# Designing a minibinder against a DUF4189 domain-containing protein from Methylococcaceae

Target sequence: MKLKLHGLVLSLAFFSGTVMATEYIYRDLMANTLPSPGCSTQAEASAAAAKPYNIKNYSKKFCQTQGYGWHVEAVKDKGKVVCNSCGNNSGNTQCHLEDVVVTCKRIKPGSVGMLPGKS

Starting binder: GVSEKLEQVFMLIYFIDNNIGDELEDNEDLAKELDEIIEEALEKLDEGSREALREARRILRRLLRLFRKYGFSSEFINSAKSAISILSEVLQ

This is the structural model for those sequences.
Amino acid sequence: MKLKLHGLVLSLAFFSGTVMATEYIYRDLMANTLPSPGCSTQAEASAAAAKPYNIKNYSKKFCQTQGYGWHVEAVKDKGKVVCNSCGNNSGNTQCHLEDVVVTCKRIKPGSVGMLPGKS
Amino acid sequence: GVSEKLEQVFMLIYFIDNNIGDELEDNEDLAKELDEIIEEALEKLDEGSREALREARRILRRLLRLFRKYGFSSEFINSAKSAISILSEVLQ
Repeated sequence: MKLKLHGLVLSLAFFSGTVMATEYIYRDLMANTLPSPGCSTQAEASAAAAKPYNIKNYSKKFCQTQGYGWHVEAVKDKGKVVCNSCGNNSGNTQCHLEDVVVTCKRIKPGSVGMLPGKS
Repeated sequence: GVSEKLEQVFMLIYFIDNNIGDELEDNEDLAKELDEIIEEALEKLDEGSREALREARRILRRLLRLFRKYGFSSEFINSAKSAISILSEVLQ
């Protein structure tokens, strides 16, 4: 019992030396990507939609819809590939991702770590 | 104040990060390089010490040089220039 109390006191003392850390606000969003403008085989279109950089770029755009300063923390769910015919009778398709889940974050206003001498 | 200025620097870098992908169409190597540079700058800003802020400014100058080299639109160049200028004010 007394060891727990001493540990708590030490934690409080160390905690006071680290109060300048930047704080964040978080939101989860679910959204769909858009198909590429070109048409290709289903295998090629599916691979393009699921490309890691395509997911990353759309995730950034999803978070930007929440307002200035919102950006990506993590992709929680990469969603599923959905493909549709291009309608040009070539058997070609366009694909996109549906139900991508992204955790977005922004700086909590006024929370950025301060340099000594503020005011 | 200083905190408000640093927040503006974060916001400018987030604007760059959120929109740079549109300029990079199919250039994955450059996209990776820019992502790493941006992440490094944000990491130094999160550290927040005077020396970390000097390093962040040096990283942003490197980012600006790449934007000019590859002909990025004025919104990216101006955002990087603004971030560097604000950091220079804080570091005076």

All structures and effects described here come from computation, not from experiment.

## Step 1: S49M

The binder's Ser49 lies in a loop and only grazes target Leu115. The substitution is probably neutral for predicted binding, so the baseline, the best design so far, stays. Methionine makes the same glancing contact, apparently finding little to bury its longer side chain against.

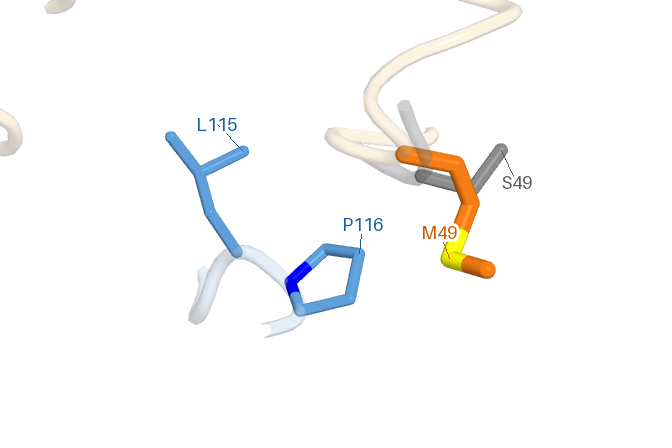
S49M near target Leu115 and Pro116, with the old side chain gray, the new one orange and target residues blue. Here and below, any dashes link polar atoms that lie close in one sampled model; the text counts only contacts that most of the models share.

## Step 2: E28M

Glu28, on the binder's second helix, forms a salt bridge with target Lys51. Predicted binding holds, and the substitution is not kept. Met28 gives up the bridge and packs against target Tyr53, plausibly an even trade of charge pairing for nonpolar contact.

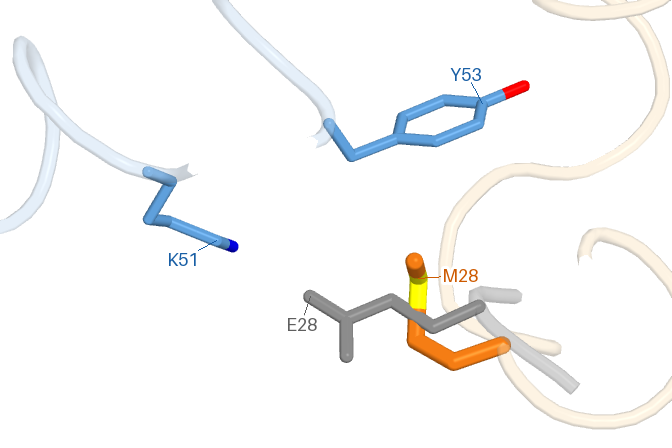
E28M with target Lys51 and Tyr53.

## Step 3: A31G + V90I

The binder's Ala31, in helix 2, rests against target Tyr53, while Val90, in helix 4, has no stable partner on the target. Against the baseline, the predicted advantage goes to the variant, and both substitutions are carried forward.

Gly31 only brushes Tyr53, Ile90 makes no lasting contact, and binder Tyr14 gains a hydrogen bond to target His71. That bond also appeared in the neutral step 1, so the contacts leave this gain unexplained.

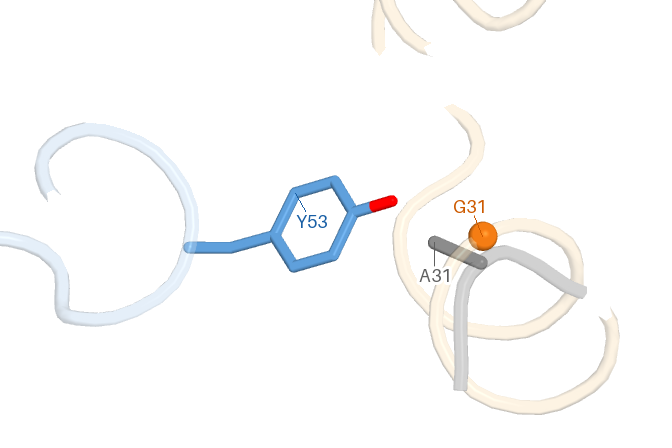
A31G beside target Tyr53.

## Step 4: D17N + N18D + N19L + L24S

These binder positions all lie in helix 1. Asp17 forms a salt bridge and a backbone hydrogen bond with target Lys60. Asn18 packs on target Gln64 and bonds to the Trp70 backbone, Asn19 bonds to Gln64, and Leu24 skims Tyr53. According to the prediction, the variant binds far worse than the baseline, and it is dropped.

Asn17 still bonds to Lys60, but without a charge. Asp18 bonds to Gln64 instead of Trp70, Leu19 loses contact, and Ser24 bonds to Tyr53. Disruption of this polar network may be responsible, though no single substitution can be blamed.

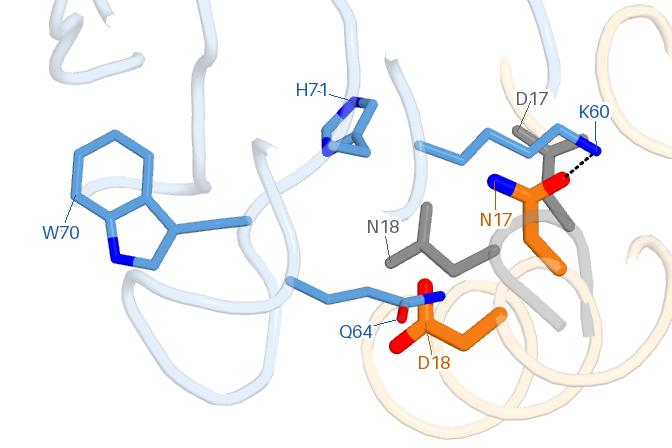
N18D and D17N with target Lys60, Gln64, Trp70 and His71.

## Step 5: D17Y

Here the binder's Asp17, the salt-bridge partner of target Lys60, changes alone. The substitution is predicted to strengthen binding and becomes part of the baseline.

Tyr17 keeps the backbone hydrogen bond to Lys60, packs on target Lys60 and Val72, and bonds to Lys56. A lysine offers a long hydrocarbon stem as well as a charge, and laying a ring against it seems to more than repay the lost bridge.

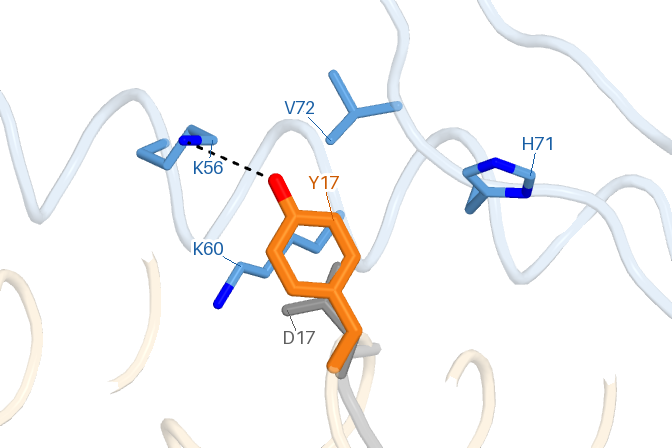
D17Y with target Lys56, Lys60, His71 and Val72.

## Step 6: F10M + Y14V + E39F + E47M

On binder helix 1, Phe10 packs against target Ile107, and Tyr14 lies on Gly69, His71 and Ile107 while bonding to Tyr24. On helix 2, Glu39 pairs with target Lys56, and Glu47 has no regular partner. The variant sharply reduces predicted binding and is discarded.

The model cannot place it reliably, so its contacts are unknown. Losing the Tyr14 ring and the Glu39 charge are both plausible causes.

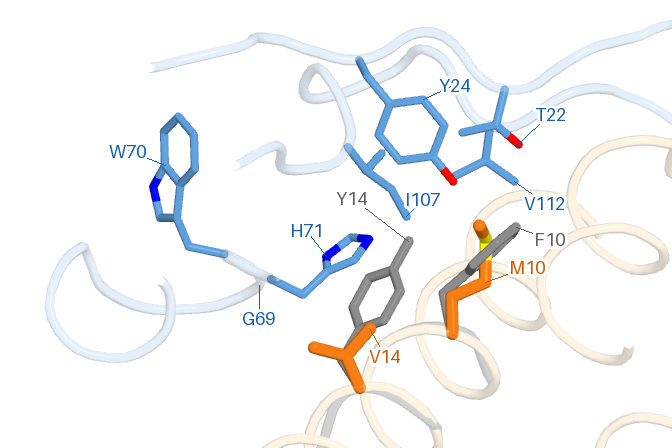
Y14V and F10M, laid onto the baseline's pose, with target Tyr24, Gly69, His71 and Ile107.

## Step 7: Y14F + Y17I + E28R + E39R

The binder's Tyr14 and Tyr17 lie against target His71 and Lys60 respectively. Glu28 now packs on target Tyr53, and Glu39 pairs with Lys56. The prediction marks this as a much worse binder, and the baseline stands.

Again no trustworthy complex emerges. Arginines near the target's lysines could be repelled, but the changes to the tyrosines may matter just as much.

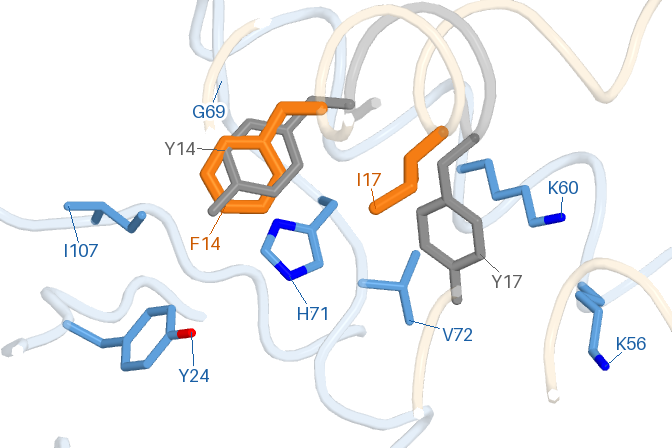
Y14F and Y17I with target Tyr24, Lys56, Lys60, His71 and Val72.

## Step 8: E7V + Y14H

In binder helix 1, Glu7 packs on target Val112, and Tyr14 spans Tyr24, Gly69, His71 and Ile107. Predicted binding worsens, and the pair is set aside.

Val7 preserves the Val112 contact. His14 bonds to His71 and still touches Ile107, but loses Tyr24 and Gly69. The smaller ring is the likelier culprit, although it is not tested alone.

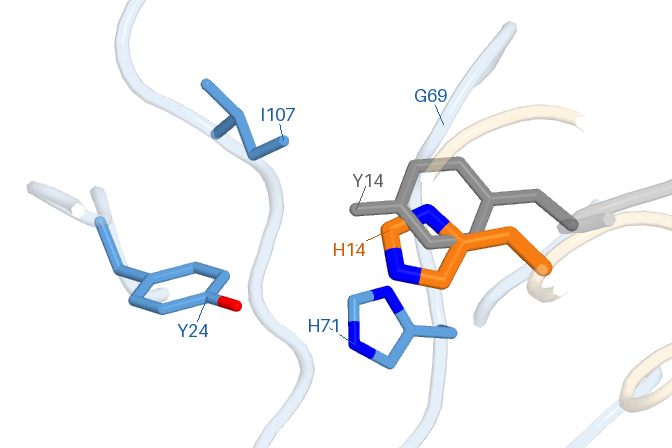
Y14H with target Tyr24, Gly69, His71 and Ile107.

## Step 9: Y14Q

This step isolates binder Tyr14, with its ring on target Gly69, His71 and Ile107 and its hydrogen bond to Tyr24. The predicted advantage lies with the baseline, which is retained.

Of those partners, Gln14 keeps only His71. A flexible amide probably cannot cover this patch as a broad aromatic ring does.

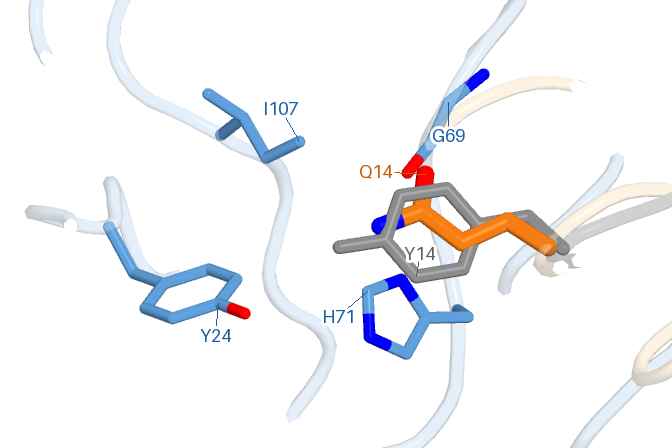
Y14Q with target Tyr24, Gly69, His71 and Ile107.

## Step 10: N18D + S79A

The binder's Asn18 packs on target Gln64 and bonds to the Trp70 backbone, whereas Ser79, in helix 4, makes no sustained contact. By prediction, the variant binds about as well as the baseline, and it is not adopted.

Asp18 stays on Gln64 and bonds to target His71 instead, while Ala79 remains uninvolved. One polar link seems to replace another, which suggests that N18D alone does not account for step 4.

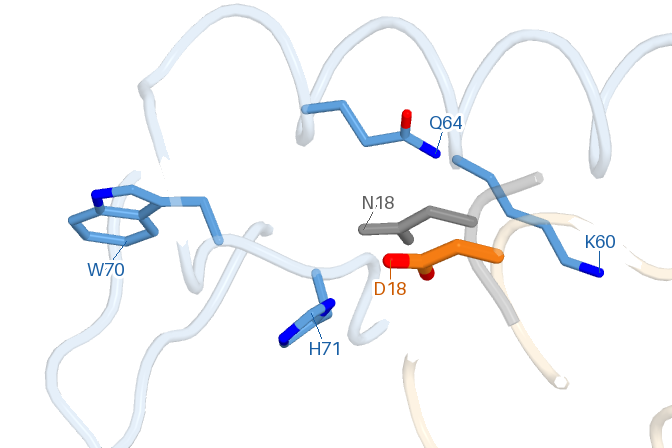
N18D with target Lys60, Gln64, Trp70 and His71.

## Step 11: F10K + M11L + D46E + E75R

On binder helix 1, Phe10 contacts target Ile107, and Met11 covers Tyr68 and Gly69. Asp46, in helix 2, bonds to and packs on target Tyr24, while Glu75, in helix 4, has no stable contact. Together the substitutions are predicted to leave binding essentially unchanged, and none is kept.

Lys10 still packs on Ile107, presumably through its hydrocarbon stem. Leu11 retains Tyr68, Glu46 retains Tyr24, and Arg75 finds no partner. Preserving most of the contacts may explain the tolerance.

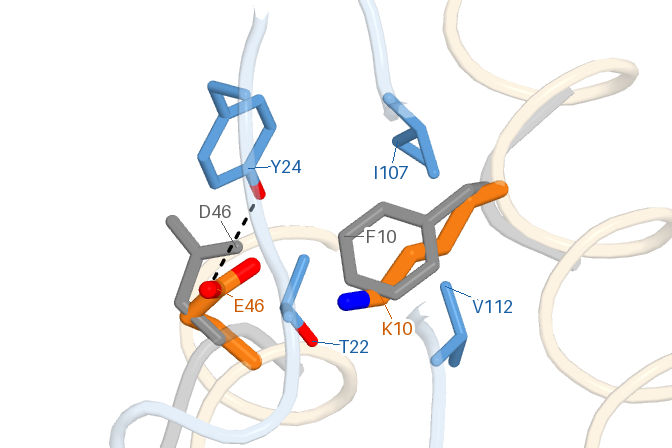
F10K and D46E with target Thr22, Tyr24, Ile107 and Val112.

## Step 12: E39D

The binder's Glu39 reaches from helix 2 to form a salt bridge with target Lys56. This substitution reduces predicted binding, so glutamate stays.

Asp39 has the same charge but no steady contact, and binder Tyr17 also loses its hold on target Lys56 and Val72. Being a methylene shorter, aspartate probably cannot reach the lysine.

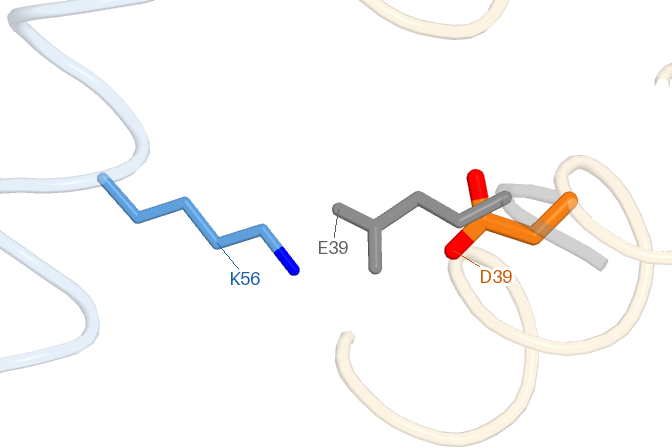
E39D with target Lys56.

## Step 13: Y17K + I90V

Binder Tyr17 engages target Lys56, Lys60 and Val72, while Ile90 just brushes Leu115. The result is a much worse binder by prediction, and the baseline is unchanged.

Lys17 keeps only the backbone bond to Lys60, and Val90 grazes target Met114. Trading a ring for a positive charge beside the lysines is the likely cost, though the reversal at position 90 may contribute.

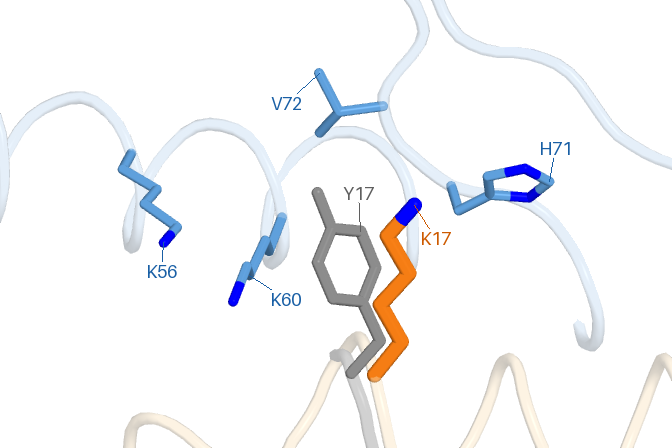
Y17K with target Lys56, Lys60, His71 and Val72.

## Step 14: N18Q + E39D + D46L + G48E

The binder's Asn18 contacts target Gln64 and Trp70, Glu39 pairs with Lys56, and Asp46 bonds to Tyr24. Gly48, in the binder loop, lightly touches target Met114 and Leu115. Predicted binding worsens greatly, and the variant is rejected.

Its placement is too uncertain for contacts to be read. E39D was unfavorable alone, but the further loss cannot be assigned.

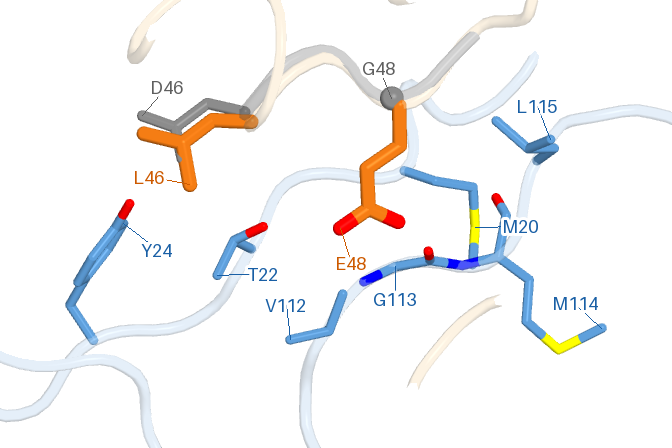
G48E and D46L, laid onto the baseline's pose, with target Thr22, Tyr24, Met114 and Leu115.

## Step 15: Y14H + G48I

Binder Tyr14 covers the target patch around His71 and Ile107, and Gly48 sits at the fringe by Met114 and Leu115. The prediction favors the baseline by a wide margin, so neither substitution is kept.

His14 bonds to target His71 and the Gly69 backbone but loses Tyr24. Ile48 packs on target Ala21, Thr22 and Leu115. These new contacts do not compensate, perhaps because the ring is smaller or because a branched residue strains a loop that had glycine.

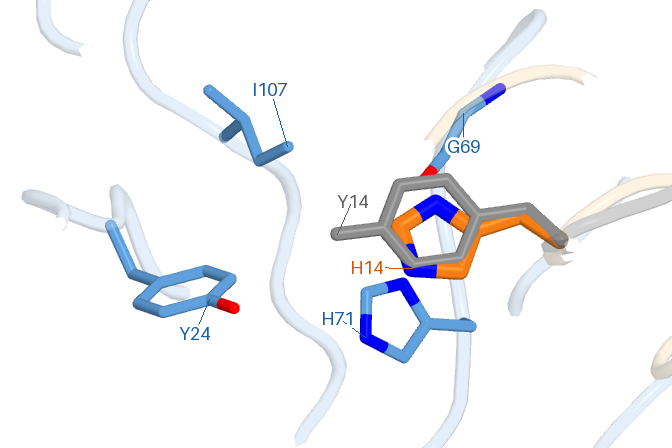
Y14H with target Tyr24, Gly69, His71 and Ile107.

## Step 16: F10M + M11N + F15W + S49T

In binder helix 1, Phe10 packs on target Ile107, Met11 lies on Tyr68 and Gly69, and Phe15 has no lasting contact. The loop residue Ser49 grazes target Leu115. According to the prediction, the variant binds better than the baseline, and all four substitutions are kept.

Met10 reaches both Ile107 and Val112, Asn11 retains Tyr68, and Trp15 and Thr49 merely skim target Gln64 and Gly117. Binder Glu7 gains contact with Ile107 and a bond to the target's Gly110 backbone, while Tyr17 loses Lys56 and Val72. Helix 1 may seat better here, but no one substitution earns the credit.

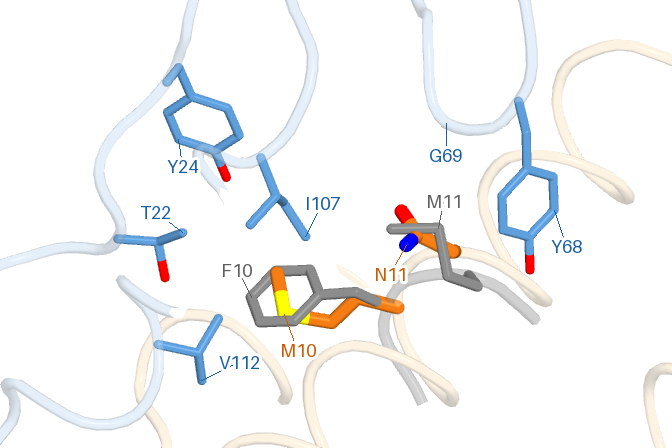
F10M and M11N with target Tyr68, Gly69, Ile107 and Val112.

## The final design

The best design combines A31G + V90I, D17Y and F10M + M11N + F15W + S49T. It is predicted to bind far better than the start, with a confidently modelled interface.

Final sequence: GVSEKLEQVMNLIYWIYNNIGDELEDNEDLGKELDEIIEEALEKLDEGTREALREARRILRRLLRLFRKYGFSSEFINSAKSAISILSEILQ

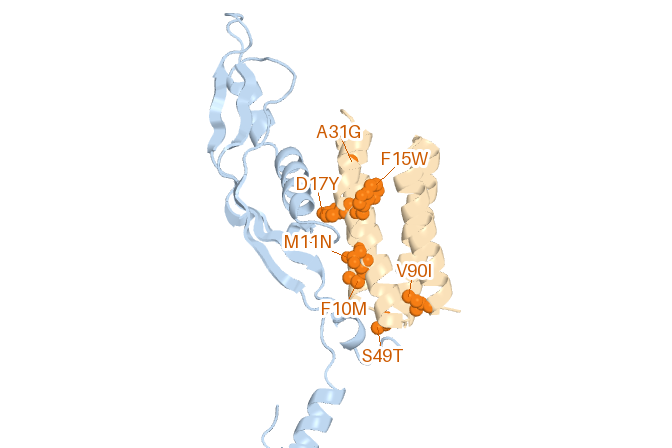
The final complex, with the target pale blue, the binder pale orange and side chains that differ from the start as orange spheres.

## What this target wants

The predictions favor a binder helix that presents tyrosine at position 14, against target His71 and Ile107, and at position 17, against Lys60. Binder positions 6, 7 and 10 supply hydrocarbon surface around target Val112 and Ile107. Positions 10 and 11 accept varied side chains, at least in the combinations tried.

The polar part of the modelled interface uses binder Asn18 and Asn19 around target Gln64, along with acids facing the target's lysines: Asp22 to Lys61, Glu28 to Lys51, Asp35 to Lys56 and Lys60, and Glu39 to Lys56. Position 28 also tolerates methionine, whereas position 39 appears to need glutamate's reach.

The predictions argue against replacing Tyr14 with a smaller residue or shortening Glu39. Less certainly, since these changes came in groups, they also disfavor positive charges facing the lysines and larger residues in place of binder Gly48.